# Side-chain replacements in a nanobody designed against ClpS

A methionine sits where a loop meets a helix on the target, offering a flexible, nonpolar side chain beside a run of polar backbone groups. The target is the ATP-dependent Clp protease adapter protein ClpS from Verrucomicrobiota, and the binder is a 119-residue nanobody. Every structure and every gain or loss in binding described here comes from computation, with no measurement to confirm it.

Target sequence: MAFDNASSTLSSPLLEEKTELDEQLGTPWKVIVLNDPVNLMNYVVMVFKKVFGYNDTKATKHMMEVHEQGKSVLWVGEREQAENYAYQLQRWRLQTILEKDD

Starting nanobody: EVQLVESGGGVVQPGGSLRLSCAASGSISKVIAMAWYRQAPGKQRELVALIVRSGDPDSADSVKGRFTISRVNAKDTVYLQMNSLRPEDTALYYCVMFIDRGDDRVSYWGQGTLVTVSS

Folding the sequences together gives this model.
Amino acid sequence: MAFDNASSTLSSPLLEEKTELDEQLGTPWKVIVLNDPVNLMNYVVMVFKKVFGYNDTKATKHMMEVHEQGKSVLWVGEREQAENYAYQLQRWRLQTILEKDD
Amino acid sequence: EVQLVESGGGVVQPGGSLRLSCAASGSISKVIAMAWYRQAPGKQRELVALIVRSGDPDSADSVKGRFTISRVNAKDTVYLQMNSLRPEDTALYYCVMFIDRGDDRVSYWGQGTLVTVSS
Repeated sequence: MAFDNASSTLSSPLLEEKTELDEQLGTPWKVIVLNDPVNLMNYVVMVFKKVFGYNDTKATKHMMEVHEQGKSVLWVGEREQAENYAYQLQRWRLQTILEKDD
Repeated sequence: EVQLVESGGGVVQPGGSLRLSCAASGSISKVIAMAWYRQAPGKQRELVALIVRSGDPDSADSVKGRFTISRVNAKDTVYLQMNSLRPEDTALYYCVMFIDRGDDRVSYWGQGTLVTVSS
């Protein structure tokens, strides 16, 4: 490792190199909730209201999308905030992924 | 166990109006939301309008100001008032009810009613 360099502060194995480069300014990220048949509809609606501050109608719309389409994009924006939302949703035991919006 | 029957579809000229209705039969306690979806040929099904238990209706951005969902208080009958119709509104329209029943089926769909907007 002639220039690691790089690497006593090692960059991880680089299967996700694109993800690290996506911290560019203005690159939006999608917070996506996936369907999980264990969770009741009223529970999912409650979580969306608590995490995002959505009203009943908006939270219910997202829950309907999760149920009928298998997933819903709950929020789009900056990576750090998207990661924070994903962490919160996972603490509420919802299946959550992040995708770059490009 | 729950059956939904839509009616009111038909052929109408651009700028015209139609009123769709949806009648439910069977046990419908615990309904969370009632909605209209539509599907045009070759396109994905999309939400058109919804109404939740509080009675606050909402419509998709593409039809906002033109389509209004409503519910009759004494019945679980839902309507879609469609005004200022455009050719792009041509689709099969489905009534849907979402019911929170634990591990049972949780959404119920009608067979659909066809709306065709053409001169």

Numbering runs sequentially along each chain and follows no antibody scheme. At the start, the binder's Phe98, in the CDR3 loop, lies against target Met41, Met64, His67 and Glu68. Binder Tyr37, Leu47 and Leu50 also gather around target Met64. Each trial modifies the best design so far, called the parent.

## Trial 1: I99D and D100W

In CDR3, Ile99 grazes target Met41, and Asp100 hydrogen-bonds to target Asn42. With aspartate and tryptophan in their places, the variant greatly underperforms the parent in silico. No reliable binding arrangement emerges. A charge at 99 or the loss of a small hydrogen-bond acceptor at 100 could be responsible, but the two effects cannot be separated here.

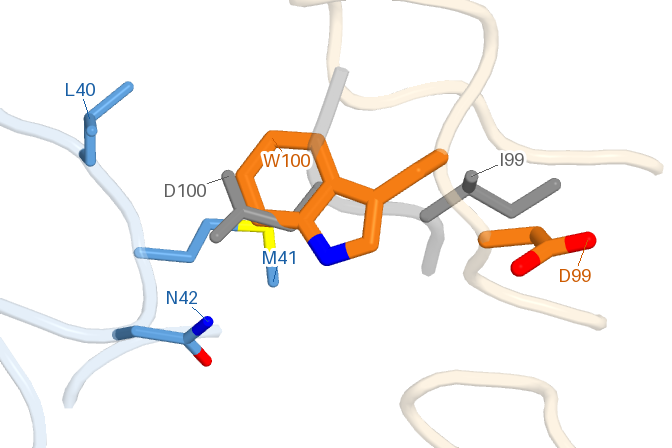
I99D and D100W, with old side chains in gray, new ones in orange, and target Leu40, Met41 and Asn42 in blue. Dashes in these pictures mark polar contacts in a single prediction; the discussion ignores those that don't recur across predictions.

## Trial 2: R105Y

Tyrosine replaces Arg105, a CDR3 residue with no consistent target contact in the parent. This underperforms by a wide margin in silico, and the nanobody's placement becomes uncertain. The parent's contacts do not explain the loss.

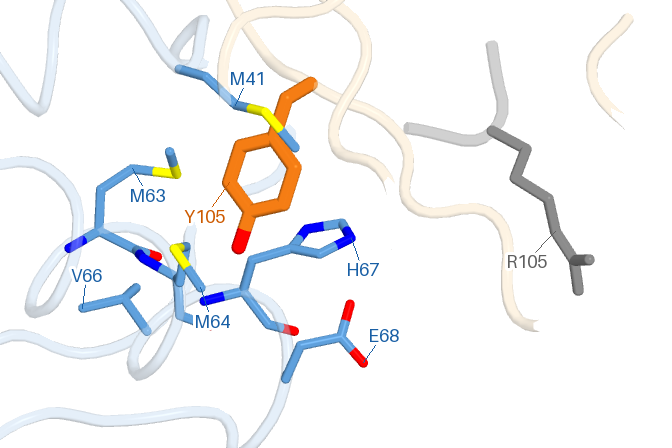
R105Y overlaid on the parent's pose, with target Met41, Met64, His67 and Glu68.

## Trial 3: V106Y

Val106 in CDR3 lightly touches target Met41 and His67. Tyrosine here underperforms in silico and leaves the complex poorly defined. Its ring may be too large for the space beside those residues.

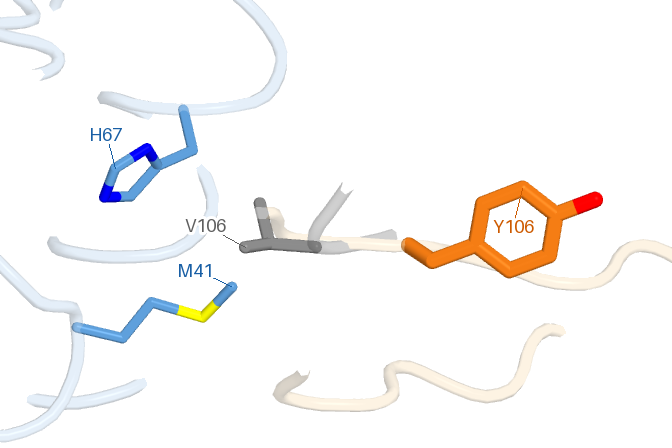
V106Y beside target Met41 and His67.

## Trial 4: D56T

The binder's Asp56, in CDR2, just reaches target Thr57 on a helix. Threonine outperforms it by a large margin in silico, so D56T is carried forward.

The new residue touches target Thr57 just as lightly, while across the interface binder Arg105 now rests against target Pro37. Removing a negative charge near the target's own Asp56 might help the nanobody settle, though the local contacts do not establish a cause.

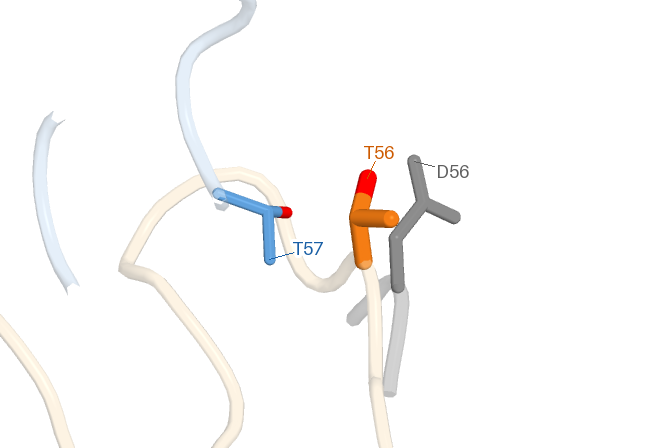
D56T beside target Thr57.

## Trial 5: R105N

In the new parent, binder Arg105 lies along target residues Pro37 through Met41 and hydrogen-bonds to the backbone of Asp36, Pro37 and Asn39. Shortened to asparagine, it underperforms severely in silico.

Asn105 keeps only the bond to target Asn39 and the packing against Leu40 and Met41. Arginine's length and several hydrogen-bond donors probably let it span a loop that a short amide can only partly reach.

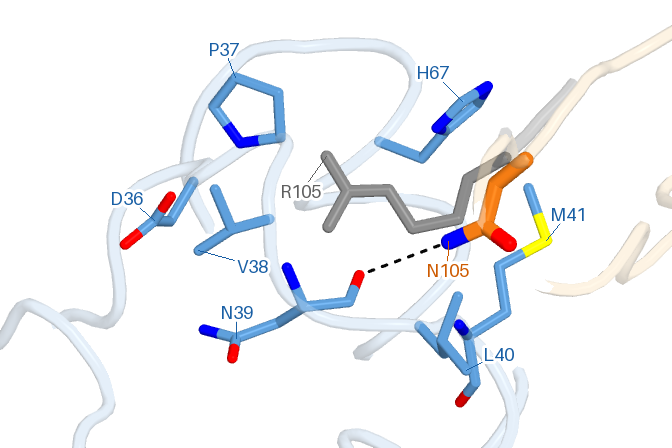
R105N with target residues Asp36 through Met41, and His67.

## Trial 6: D58R

This replacement reverses the charge of CDR2's Asp58, which brushes target Thr57 and Lys61. In silico, the variant greatly underperforms the parent. It has no dependable pose, plausibly because a long, positive side chain is unwelcome beside the target's lysine.

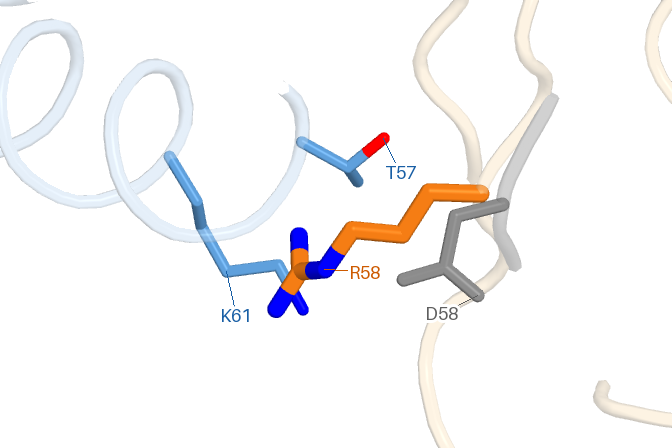
D58R overlaid on the parent's pose, with target Thr57 and Lys61.

## Trial 7: D100V

Binder Asp100 sits against target Leu40 and Met41 and hydrogen-bonds to the backbone of Met41 and Asn42. Valine underperforms it heavily in silico, with no convincing complex.

Backbone NH groups at the start of a helix often lack partners, and a carboxylate suits them well. Valine's side chain cannot accept hydrogen bonds, which likely explains the loss. The same problem may have contributed when tryptophan occupied this position.

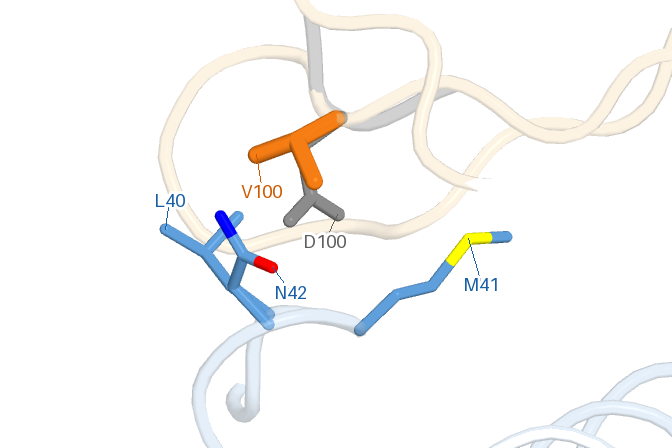
D100V overlaid on the parent's pose, with target Leu40, Met41 and Asn42.

## Trial 8: L50Q

Glutamine replaces CDR2's Leu50, which nestles against target Thr57 and Met64. The result underperforms sharply in silico, and its binding geometry is unresolved. The two side chains are similar in size, so the likely cost is placing a polar amide against the nonpolar methionine.

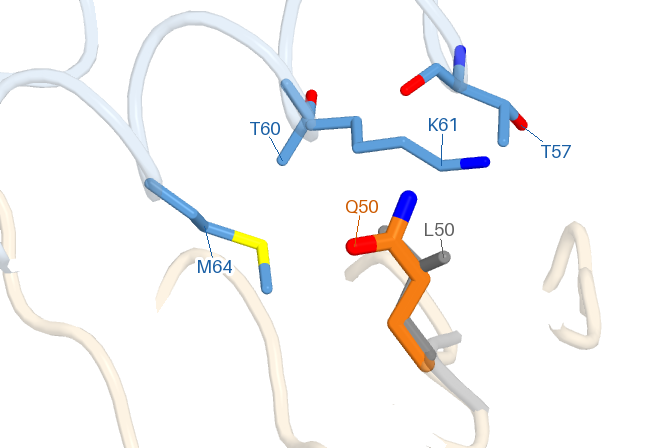
L50Q overlaid on the parent's pose, with target Thr57, Thr60, Lys61 and Met64.

## Trial 9: P57T

The binder's Pro57, in CDR2, makes no lasting contact with the target. The threonine variant outperforms the parent in silico, and P57T joins D56T.

Binder Thr57 now grazes target Thr57. That contact seems too slight to explain the gain alone, and releasing proline's backbone constraint may let CDR2 sit more comfortably.

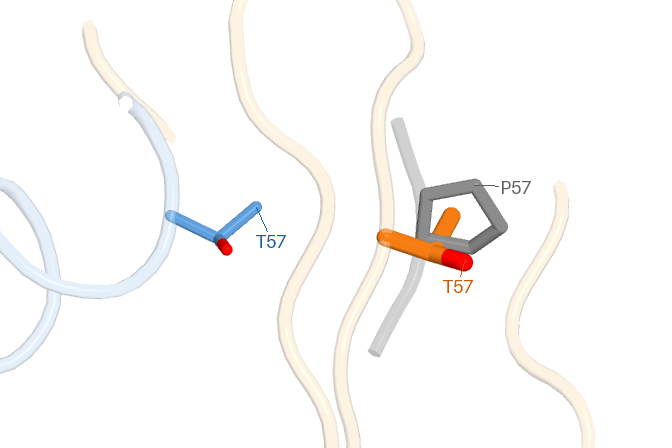
P57T beside the target's Thr57.

## Trial 10: D103G

Asp103 in CDR3 makes only glancing contact with target Leu40. With glycine there, the design underperforms in silico.

Gly103 skims target Pro37 and Leu40, while binder Arg105 loses its hydrogen bond to the backbone of target Asn39. Glycine may loosen CDR3 enough to disturb a contact two residues away.

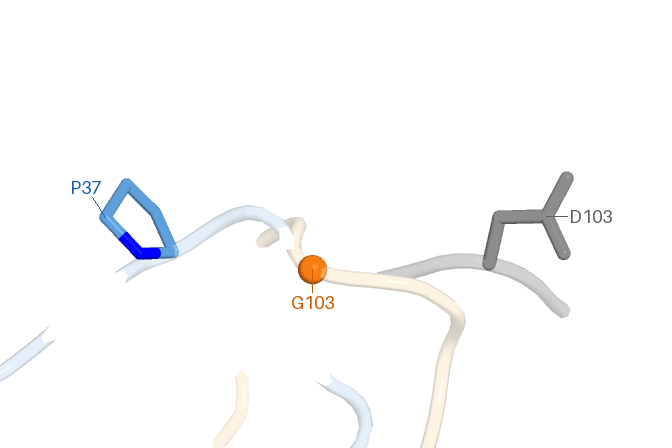
D103G near target Pro37, with the parent overlaid on the variant's pose.

## Trial 11: S107G

The binder's Ser107, in CDR3, hydrogen-bonds to target His67 and Glu68. Removing its side chain yields a variant that underperforms greatly in silico.

Gly107 has no stable target contact, the nanobody shifts, and binder Phe98 loses its packing against His67 and Glu68. The serine hydroxyl probably helps anchor CDR3 to this helix, although glycine's flexibility could also contribute to the loss.

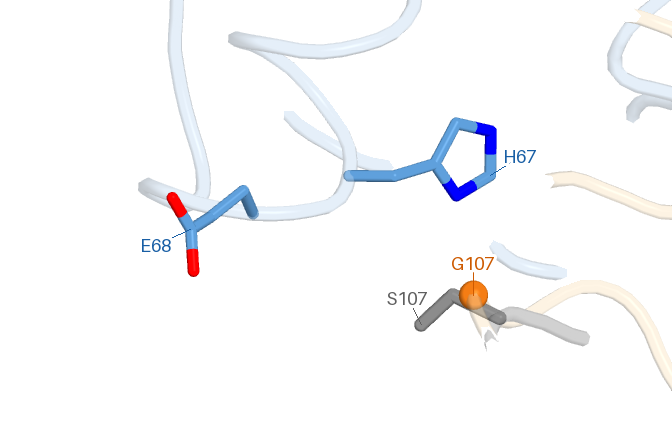
S107G beside target His67 and Glu68.

## Trial 12: F98N

Asparagine replaces binder Phe98, whose ring bridges target Met41, Met64, His67 and Glu68. In silico it underperforms by a large margin.

Asn98 retains only Met64. Elsewhere, binder Leu47 parts from target Met64, and binder Arg105 loses its bond to the backbone of target Pro37. A broad nonpolar ring appears to fill the middle of the site and steady the contacts on either side.

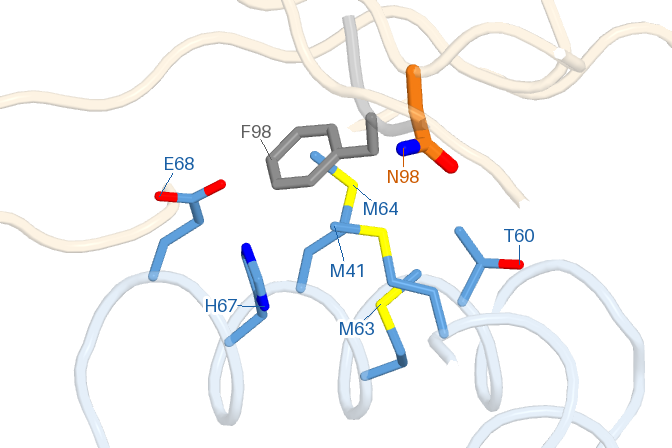
F98N among target Met41, Thr60, Met63, Met64, His67 and Glu68.

## Trial 13: A35K and D103N

Ala35 in CDR1 lightly contacts target Met64, and Asp103 in CDR3 does the same with target Leu40. Changed to lysine and asparagine, the pair underperforms severely in silico.

The nanobody cannot be placed with confidence. A long, charged lysine crowded against Met64 is a plausible cause, but neither replacement is tested alone, and losing Asp103 has already proved costly with glycine.

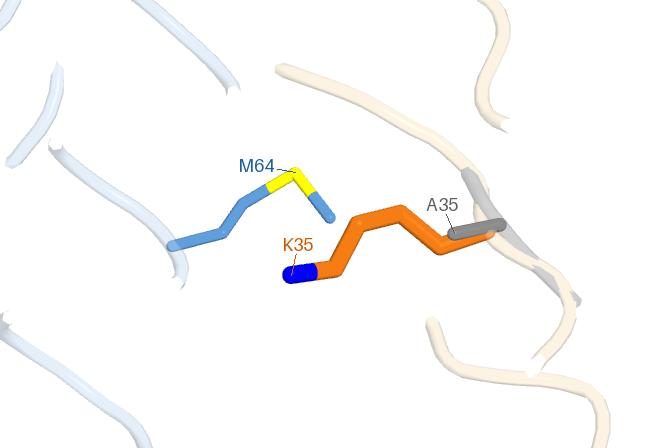
A35K overlaid on the parent's pose, with target Met64.

## Trial 14: R105Y

Tyrosine is now tried in a parent carrying D56T and P57T. Here binder Arg105 hydrogen-bonds to the backbone of target Pro37 and Asn39 and lies against Pro37 and Met41. The variant heavily underperforms in silico, again without a trustworthy pose.

Neither an aromatic ring nor a short amide stands in for arginine, suggesting that this position needs its combination of reach, charge and hydrogen-bond donors.

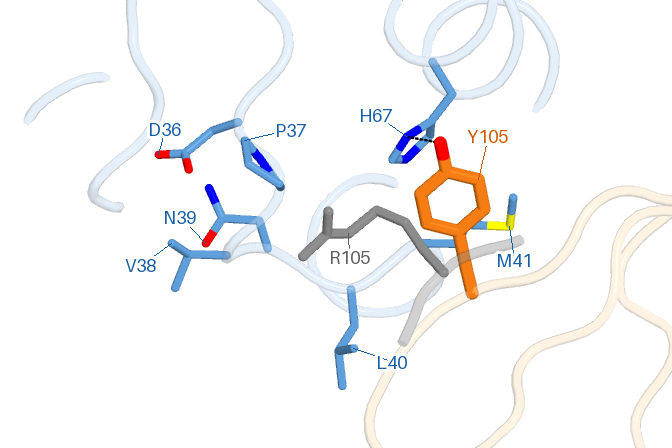
R105Y with target residues Asp36 through Met41, and His67.

## Trial 15: T56P and F98L

Binder Thr56 rests on target Thr57 in this parent, and binder Phe98 spans target Met41, Met64, His67 and Glu68. Proline and leucine at these positions together underperform greatly in silico.

Pro56 only grazes target Thr57, and Leu98 skims target Met41, Thr60 and Met63. The nanobody moves: its Tyr37 gains a bond to the backbone of target Met64 and contact with Glu68, and its Leu47 backbone bonds to target Gln69. Meanwhile binder Ile32 leaves target Met41 and Asn42, and binder Leu50 leaves Met64.

The new contacts evidently do not compensate. Loss of the ring would fit the F98N result, but proline may also distort CDR2.

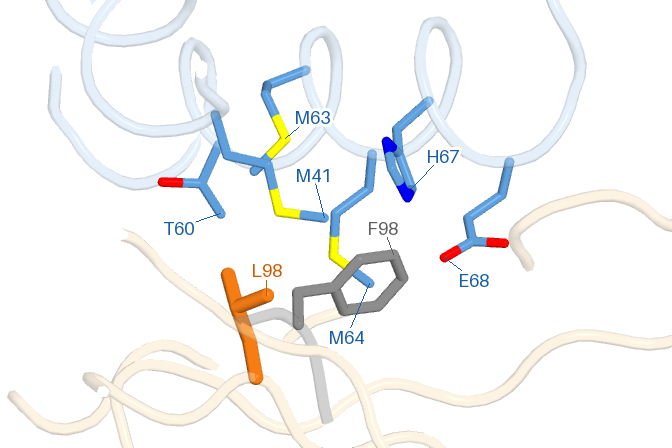
F98L among target Met41, Thr60, Met63, Met64, His67 and Glu68.

## Trial 16: V106A

Alanine replaces binder Val106, which brushes target Met41 and His67. The variant roughly matches the parent in silico, and valine is retained.

Ala106 makes the same faint contacts. Taken with V106Y, this suggests a position that tolerates trimming but has little room for bulk.

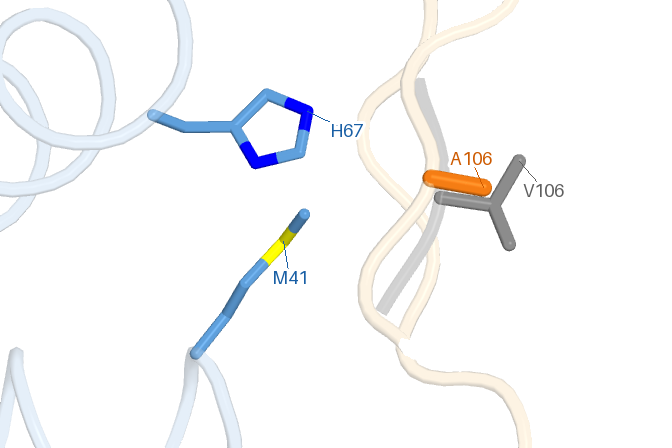
V106A beside target Met41 and His67.

## Trial 17: K30G and D104R

Lys30 in CDR1 has no regular target contact, and Asp104 in CDR3 just reaches target Leu40. With glycine and arginine in their places, the variant outperforms the parent in silico, and both replacements are kept.

Gly30 still has no steady partner, and Arg104 only grazes Leu40. Binder Arg105 gains a hydrogen bond to target Asn35, while binder Leu50 loses its packing against target Thr57. The benefit may come from a small adjustment of the loops or from their altered charge, and it cannot be assigned to either replacement alone.

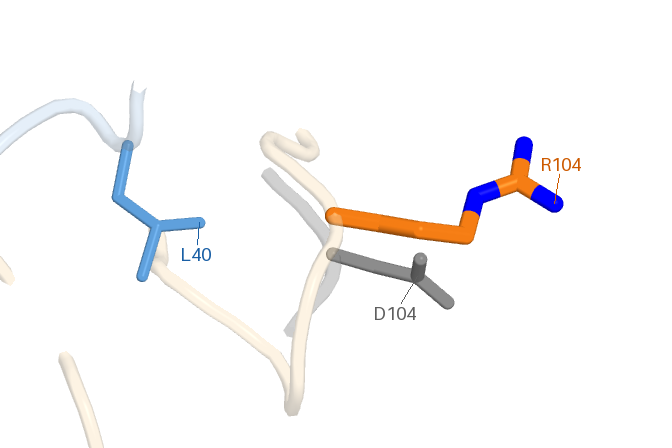
D104R beside target Leu40.

## The design with K30G, D56T, P57T and D104R

This combination is the best of the series. It far outperforms the starting nanobody in silico, and its interface is predicted with confidence.

Final nanobody: EVQLVESGGGVVQPGGSLRLSCAASGSISGVIAMAWYRQAPGKQRELVALIVRSGTTDSADSVKGRFTISRVNAKDTVYLQMNSLRPEDTALYYCVMFIDRGDRRVSYWGQGTLVTVSS

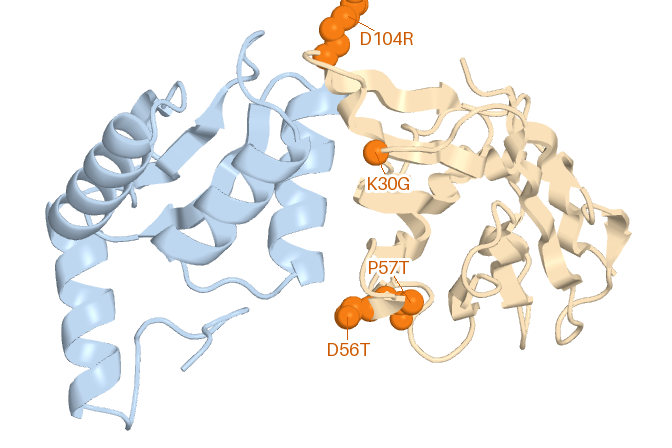
The final complex, with the target in pale blue, the binder in pale orange, and side chains that differ from the start as orange spheres.

## What this target wants from a binder

The predictions favor a nonpolar center over target Met41 and Met64, with an aromatic ring at binder position 98 and a leucine-like side chain at 50. Binder Ile32, Tyr37, Leu47, Val52 and Trp109 extend the modelled packing, though no trial tests them.

Around that center, the predictions favor three polar anchors. Binder Asp100 offers a carboxylate to the backbone of target Met41 and Asn42. Binder Arg105 reaches the target loop around Asn35 to Asn39, and binder Ser107 offers a small hydroxyl to target His67 and Glu68.

The gains in predicted binding come from the rim, where direct contact is light or absent: threonines at binder positions 56 and 57, and Gly30 together with Arg104. The predictions also favor keeping aspartate at 58 and 103 and a small residue at 106. They disfavor polar amides at 50 and 98, arginine at 58 beside target Lys61, a bulky ring at 106, and replacements that strip the anchors of their hydrogen bonds.